Engineer: The target is ferrous iron transport protein A from Actinomycetes, with this sequence: MNTVLNRRRPQEGGSTQVDGSRSLGQLSVGDQGTVSGLKPGIEPRLARRLIDLGFGTGTRVEVVRRAPLGDPCIYRVCGYEIALRSEQTRLITIQPDA

The starting minibinder has this sequence: SEELRMKIKLDGTIIVKNLKTGKKIQVTLDEALIILEAALSDSPKAIQRMKNMLKARGINIDVGDNANAFVQRKIPKKGEDTVITVMFDNFQ

Computed backbone of the complex, before any changes:
């Protein structure tokens, strides 16, 4: 089981929904979705890491659990679990279930 | 980048392997938690505590105060050891 935790990055203010897309961080425990991409402007090596961890376009993601302190949140992807913080999940774009 | 693999055996034994060098050490639960704290918190102090502990056990790692950290756990099937990989990326 793979748990991935991200360290801090500068927070962008408020979420903005564009064309029905959502960030992974906007999903609730128990929700599922499909990765549609990464936020434009993401640092390239971070983008590569996230894709290598399974967050490439087309991957199914399930929100498993939120840590007691509200962050990190645990996701199931590609047969393992990853813990991610809001700093990273705001960078992962999700296509909502149809 | 620096990567540590923690294998938690069914008998409770915890082995940490430095994936860059191949060095393995057996750690206590408290020491494993120091590694996880460094990866799960936004704390340079937690990183330094991990580095000091690992150095005392013969593992030197190059992890900066602002490293991105990732903790991945393979979902074990019944009877399998738990495998946790901790990754630190310096983007400096």
């Amino acid at each position: 089981m793979n748990t991935v935790l991200n360290r801090r990055r500068p927070q962008e203010g408020g979420s903005t929904q564009v064309d029905g897309s959502r960030s992974l961080g906007q999903l609730s425990v128990g929700d599922q979705g499909t990765v549609s991409g990464l936020k434009p402007g993401i640092e390239p090596r971070l983008a590569r890491r996230l894709i290598d961890l399974g967050f490439g376009t087309g991957t199914r993601v399930e929100v498993v659990r939120r840590a007691p302190l509200g962050d990190p949140c645990i996701y199931r992807v590609c047969g393992y679990e990853i813990a991610l913080r809001s700093e990273q999940t705001r960078l992962i774009t999700i296509q909502p279930d149809a | 980048s620096e990567e540590l693999r923690m294998k938690i055996k069914l008998d409770g034994t915890i082995i940490v392997k430095n994936l860059k060098t191949g060095k393995k050490i057996q750690v206590t639960l408290d020491e494993a938690l120091i590694i996880l704290e460094a990866a799960l918190s936004d704390s340079p102090k937690a990183i330094q505590r991990m580095k000091n502990m690992l150095k005392a056990r013969g593992i030197n790692i190059d992890v900066g105060d602002n490293a991105n950290a990732f903790v991945q756990r393979k979902i074990p099937k019944k009877g399998e050891d738990t495998v946790i990989t901790v990754m630190f990326d310096n983007f400096q």

All structures and binding outcomes here are computed predictions, not measurements.

Is binding gained or reduced with N66H+F91Y?

Analyst: Predicted binding is gained, and this design becomes the template for further replacements. Both positions lie in binder loops. Phe91 rests against the target's Arg45 and Leu46, whereas Tyr91 makes a backbone hydrogen bond with Arg45. Position 66 has no lasting target contact either way, and binder Leu40 loses a backbone hydrogen bond with target Arg85. These contacts don't clearly explain the gain, and neither replacement can be credited alone.

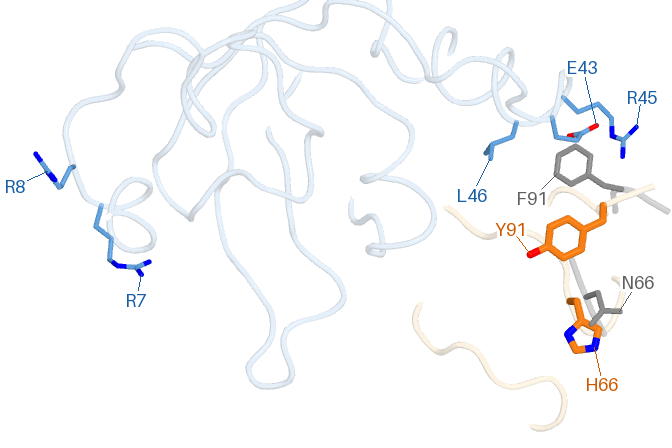
N66H+F91Y, with old side chains in gray, new ones in orange, and target residues, including Glu43, Arg45 and Leu46, in blue. The close-ups each come from a single predicted structure, whose polar contacts are dashed; a bond that most other predictions lack is treated as absent in the text.

Engineer: Is the N68Q version a better binder than the template?

Analyst: No, it's predicted to be far poorer. Asn68, on the binder's fourth strand, only grazes target Leu46, yet with glutamine the binder has no reliable placement. The longer side chain may fit badly, but so light a contact hardly explains the loss.

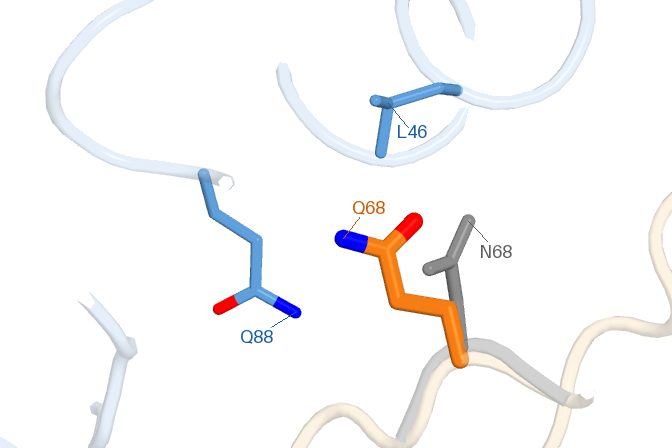
N68Q laid onto the template's pose, with target Leu46 and Gln88.

Engineer: How would you tag A69I: better, worse or tie?

Analyst: Worse in the predictions, by a wide margin. Ala69, also on the fourth strand, shares a backbone hydrogen bond with target Gln88. With isoleucine, no convincing complex emerges. A bulky, branched side chain may keep this stretch of backbone from approaching the target.

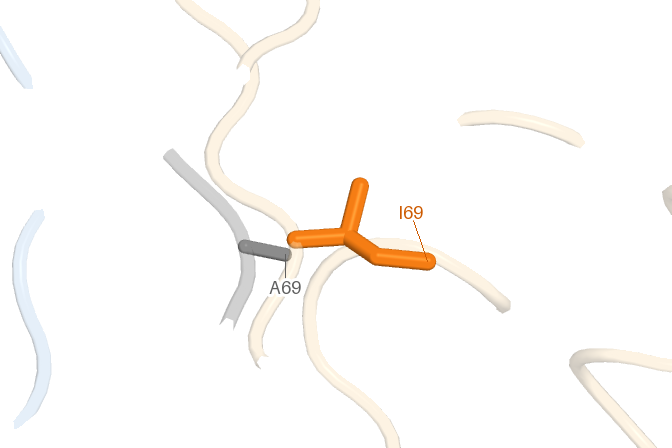
A69I laid onto the template's pose, with no target residue close enough to draw.

Engineer: Does S1R+L40G raise or reduce binding?

Analyst: It sharply reduces predicted binding. Ser1, at the binder's tip, just brushes target Arg49, while Leu40 in the first helix sits against target Pro72. The new design's placement is uncertain. Glycine removes a hydrophobic side chain and tends to loosen helices, a plausible cause, though S1R could contribute.

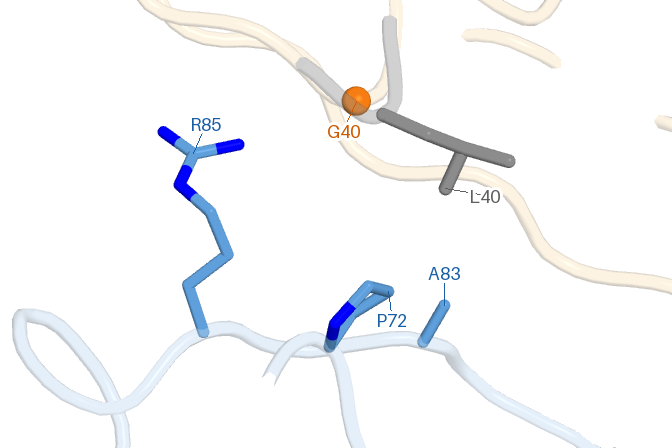
L40G laid onto the template's pose, with target Pro72, Ala83 and Arg85.

Engineer: Does F70Y+I75Y bind better than the template?

Analyst: No, it's expected to bind much more poorly. In the template, fourth-strand Phe70 nestles among the target's Leu46, Arg49, Leu53 and Leu84, and loop residue Ile75 lies against target Tyr80 and Glu81. The double replacement leaves no dependable binding arrangement. A hydroxyl may be costly to bury among those leucines, but this pair can't separate the two effects.

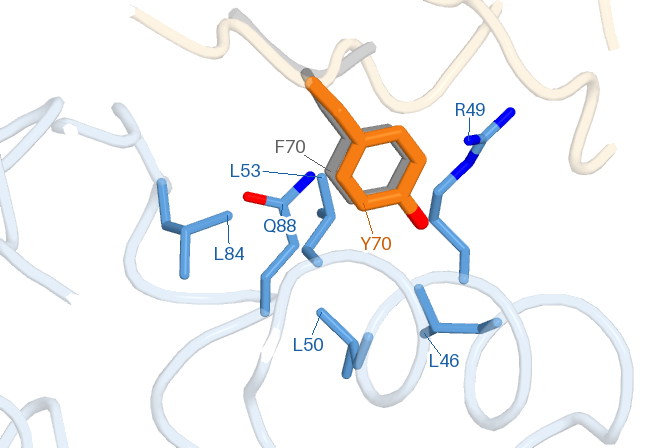
F70Y laid onto the template's pose, with target Leu46, Arg49, Leu50, Leu53, Leu84 and Gln88.

Engineer: Better, worse or tie for A69T+I75Y?

Analyst: Far worse, as computed. The binder can't be placed reliably, so the fate of Ala69's bond with target Gln88 and Ile75's contacts with target Tyr80 and Glu81 is unknown. Threonine branches near the backbone, as isoleucine does, and may pose the same problem at 69, although I75Y could account for the loss.

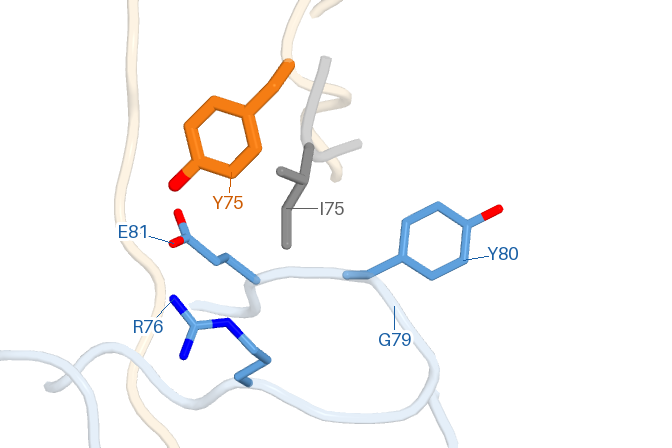
I75Y laid onto the template's pose, with target Arg76, Gly79, Tyr80 and Glu81.

Engineer: Is binding gained or reduced with Q72M+I75N?

Analyst: Greatly reduced, the predictions say. The binder's fourth-strand Gln72 leans on target Tyr80 and Ile82, near the patch under binder Ile75, and the new design finds no clear way to dock. Methionine gives up a polar amide, while asparagine puts one where a hydrophobic side chain sits. Either could disturb this end of the interface.

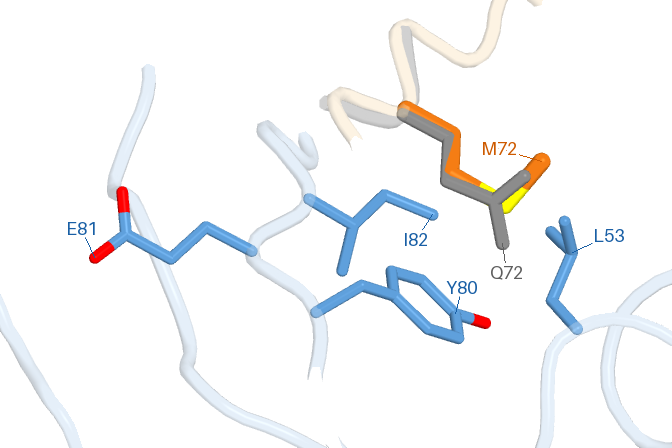
Q72M, with target Leu53, Tyr80, Glu81 and Ile82.

Engineer: Is the S41T version a better binder than the template?

Analyst: Yes, it's predicted to be better, and it becomes the template. Ser41, in the binder's first helix, has only a glancing contact with target Arg85, and Thr41 has no persistent one. However, neighbouring binder Asp42 now lies against Arg85 and forms a salt bridge with it. Threonine may help indirectly by positioning that acidic side chain.

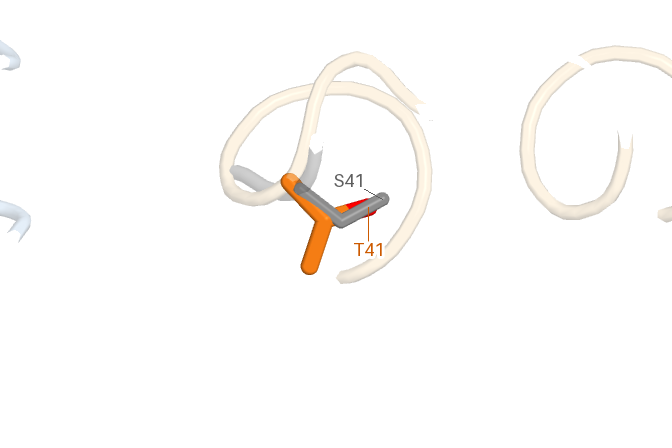
S41T, with no target residue close enough to draw.

Engineer: Which tag fits K24E+A69S: better, worse or tie?

Analyst: Better, by prediction, and both replacements join the template. Binder Ser69 keeps alanine's backbone hydrogen bond with target Gln88 and adds backbone and side-chain hydrogen bonding with target Arg85. Binder Asn68 also gains a hydrogen bond to Gln88. Serine offers a hydroxyl without the branching of threonine or isoleucine, which may suit this spot. Position 24, on the binder's third strand, has no regular target contact before or after, but an effect of its charge reversal can't be excluded.

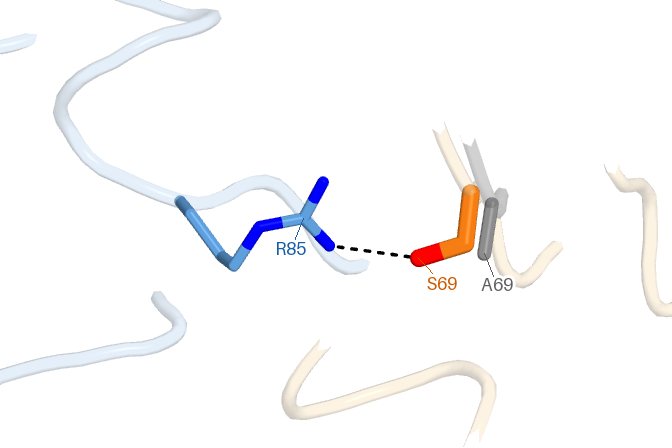
A69S, with target Arg85.

Engineer: Does L36M strengthen or weaken binding?

Analyst: It greatly weakens modelled binding. Neither leucine nor methionine at this first-helix position holds a target contact, yet the binder shifts, and its Ala39 loses a backbone hydrogen bond with target Arg85. Altered packing within the binder may change how the helix meets the target.

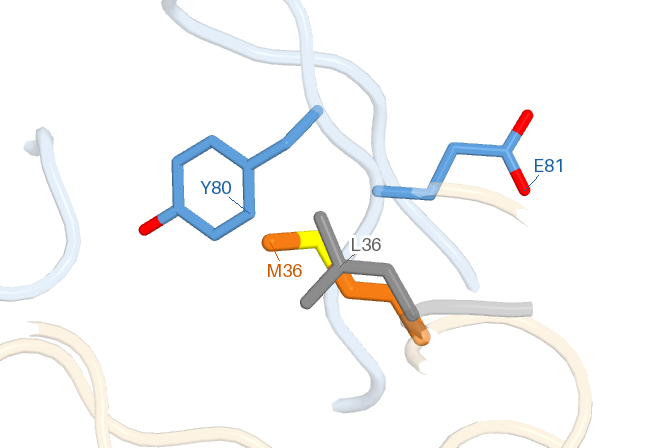
L36M, with the earlier binder laid onto the new pose, and target Tyr80 and Glu81.

Engineer: Does T82P make a better binder than the template?

Analyst: No, a far poorer one in the predictions. Position 82, on the binder's fifth strand, has no sustained target contact in either form. Elsewhere, binder Lys74 loses its contact with target Tyr80, and binder Asn90 loses a backbone hydrogen bond with target Arg45. Proline restricts the backbone and lacks an amide hydrogen, so it may distort the sheet.

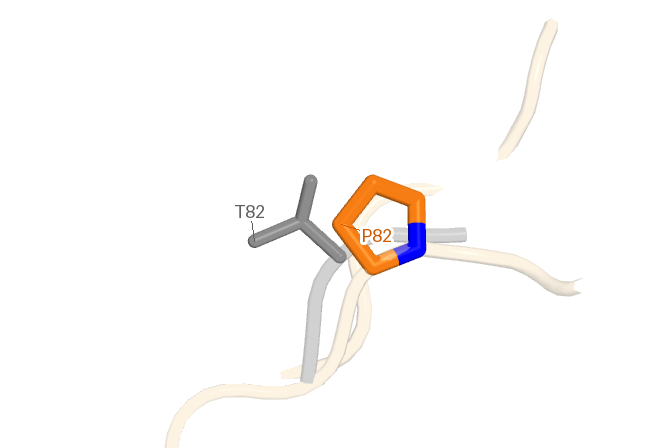
T82P, with no target residue near enough to show.

Engineer: Tag L29K as better, worse or tie.

Analyst: Better, as computed, so it is carried into the template. Neither Leu29 nor Lys29, in the binder's first helix, steadily touches the target. The contacts don't explain this gain.

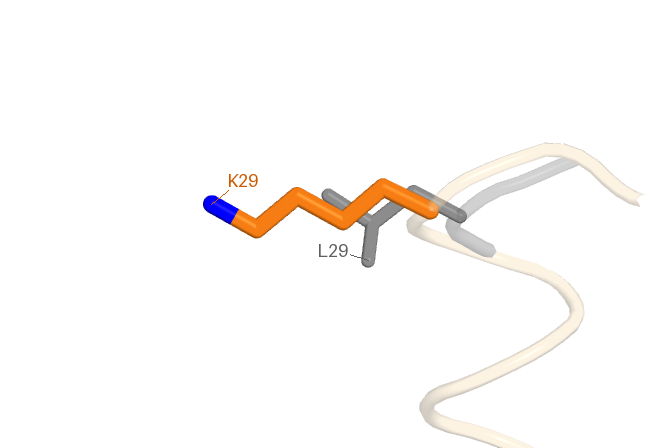
L29K, with no target residue within drawing range.

Engineer: Is binding gained or reduced with I75Y alone?

Analyst: Predicted binding is heavily reduced. In this template, Ile75 fits against target Arg76, Gly79, Tyr80 and Glu81, and its backbone hydrogen-bonds to that of Gly79. Tyr75 touches the same residues and adds hydrogen bonds to Arg76 and Glu81, but the backbone bond disappears. Binder Arg73 also stops resting against target Glu81. The large ring may disrupt the close fit, outweighing both its new bonds and the relief of a like-charge approach between binder Asp42 and target Glu87.

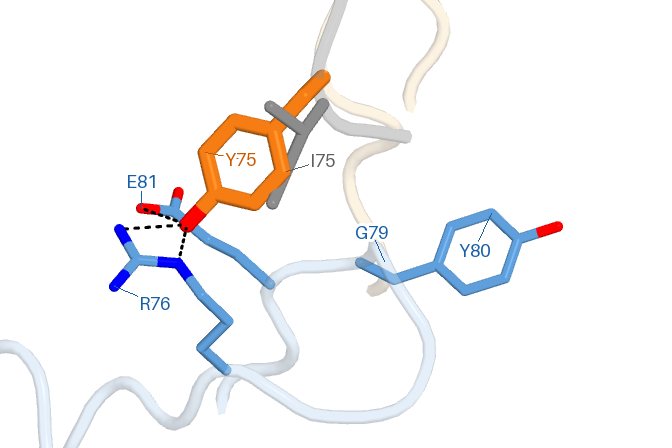
I75Y, with target Arg76, Gly79, Tyr80 and Glu81.

Engineer: Is Q72E+Y91W a better binder than the template?

Analyst: No, it's expected to be much poorer. Binder Glu72 keeps glutamine's contacts with target Tyr80 and Ile82. Trp91 settles against target Arg45 and Leu46, which Tyr91 only skims in this template, while binder Asn68 loses a hydrogen bond to target Arg85. A charge beside hydrophobic residues may be costly at 72, but the effects aren't separable.

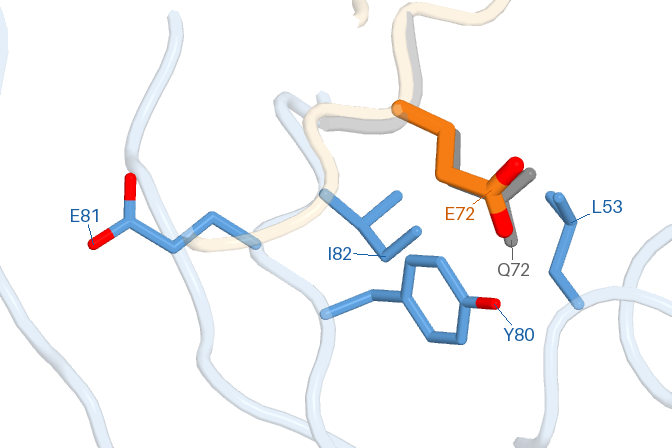
Q72E, with target Leu53, Tyr80, Glu81 and Ile82.

Engineer: Better, worse or tie for K74Y+I75Q?

Analyst: Much worse, by prediction. Tyr74, on the binder's fourth strand, touches target Tyr80 as lysine does. Gln75, though, loses isoleucine's whole set of contacts, including the backbone bond with target Gly79. Binder Gln72 also loses its packing against target Ile82, as does binder Arg73 against target Glu81. This suggests that isoleucine anchors the strand's end, although K74Y may share the blame.

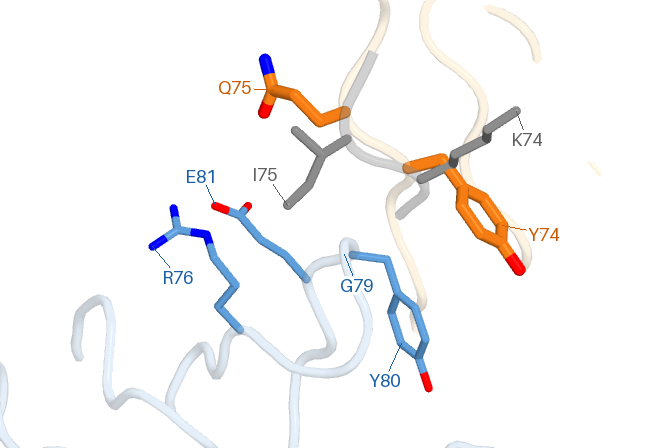
K74Y+I75Q, with target Arg76, Gly79, Tyr80 and Glu81.

Engineer: Does binding rise or fall with R73P?

Analyst: Computed binding falls steeply. Fourth-strand Arg73 lies against target Glu81, pairs with it backbone to backbone, and forms a salt bridge with it. With proline, no trustworthy complex appears. Proline supplies neither the positive charge nor a backbone hydrogen-bond donor, so it probably undermines both the bridge and the strand pairing.

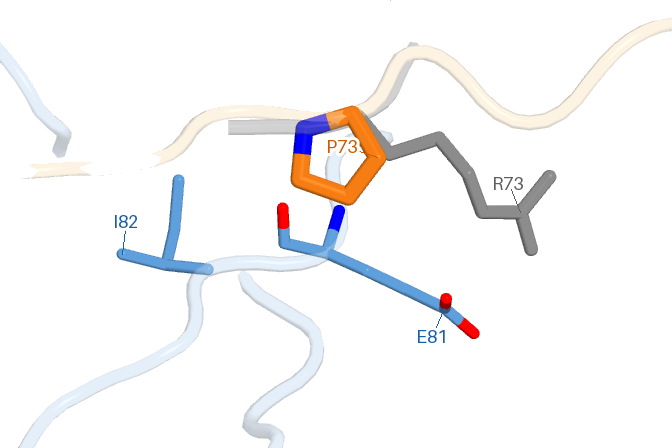
R73P laid onto the template's pose, with target Glu81 and Ile82.

Engineer: Does Q72V+M87E bind better than the template?

Analyst: No, it's predicted to bind far more poorly. In the template, Gln72 meets target Tyr80 and Ile82, and fifth-strand Met87 covers target Arg49 and Leu53. The new design has no well-defined placement. Glutamate could in principle pair with Arg49, but likely suits Leu53 badly, and valine has less reach than glutamine. Either replacement may be responsible.

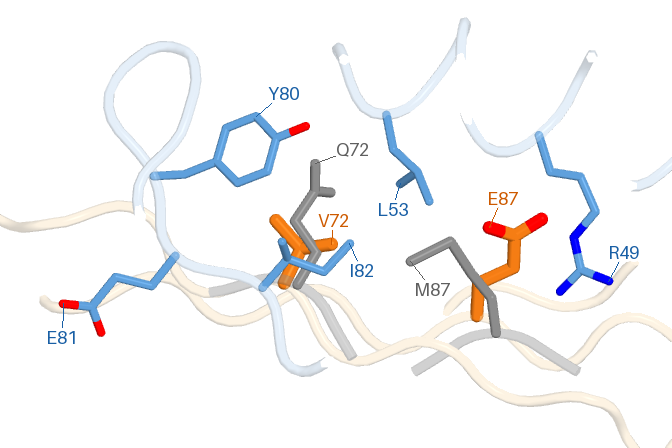
Q72V+M87E, with target Arg49, Leu53, Tyr80, Glu81 and Ile82.

Engineer: Which design is best overall?

Analyst: The one carrying K24E+L29K+S41T+N66H+A69S+F91Y. It is predicted to bind far better than the starting design, with a confidently modelled interface.

Its sequence is: SEELRMKIKLDGTIIVKNLKTGKEIQVTKDEALIILEAALTDSPKAIQRMKNMLKARGINIDVGDHANSFVQRKIPKKGEDTVITVMFDNYQ

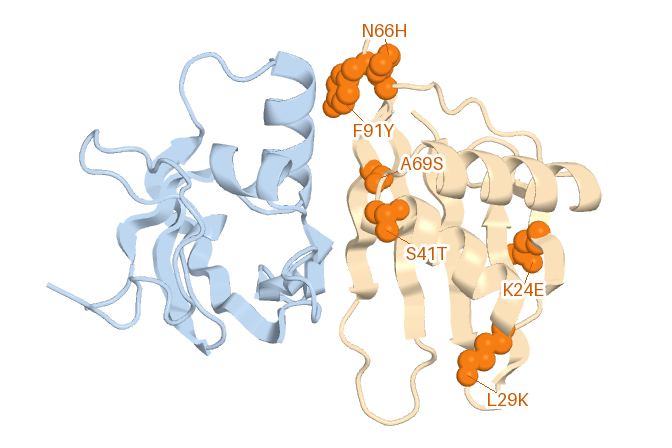
The whole final complex, with the target in pale blue, the binder in pale orange, and side chains that differ from the start as orange spheres.

Engineer: What does this target want from a binder?

Analyst: The predictions favor a binder strand paired with the target's, with binder Val71, Arg73 and the loop's Ile75 bonded backbone to backbone with target Ala83, Glu81 and Gly79, respectively. Along that stretch, they favor a nonpolar aromatic at 70 among the target's leucines, a neutral glutamine at 72, a positive side chain at 73 for target Glu81, and a compact hydrophobic one at 75. Positions 70 and 72 change only alongside others, so their preferences are less certain.

Around target Arg85 and Gln88, the favored partners are short and polar: binder Asp42, Asn68 and Ser69, with hydrophobic Leu40 against target Pro72. Target Arg49 takes salt bridges from the binder's acidic Glu3 and Asp89, beside its nonpolar Met87.

The predictions disfavor proline in the binder's strands, extra bulk at 68 or branching at 69, and tyrosine at 75. Glycine at 40 and glutamate at 72 or 87 are suspect, though only from paired replacements. Positions without target contacts matter too: lysine is favored over leucine at 29, while even the mild change to methionine at 36 is one to avoid.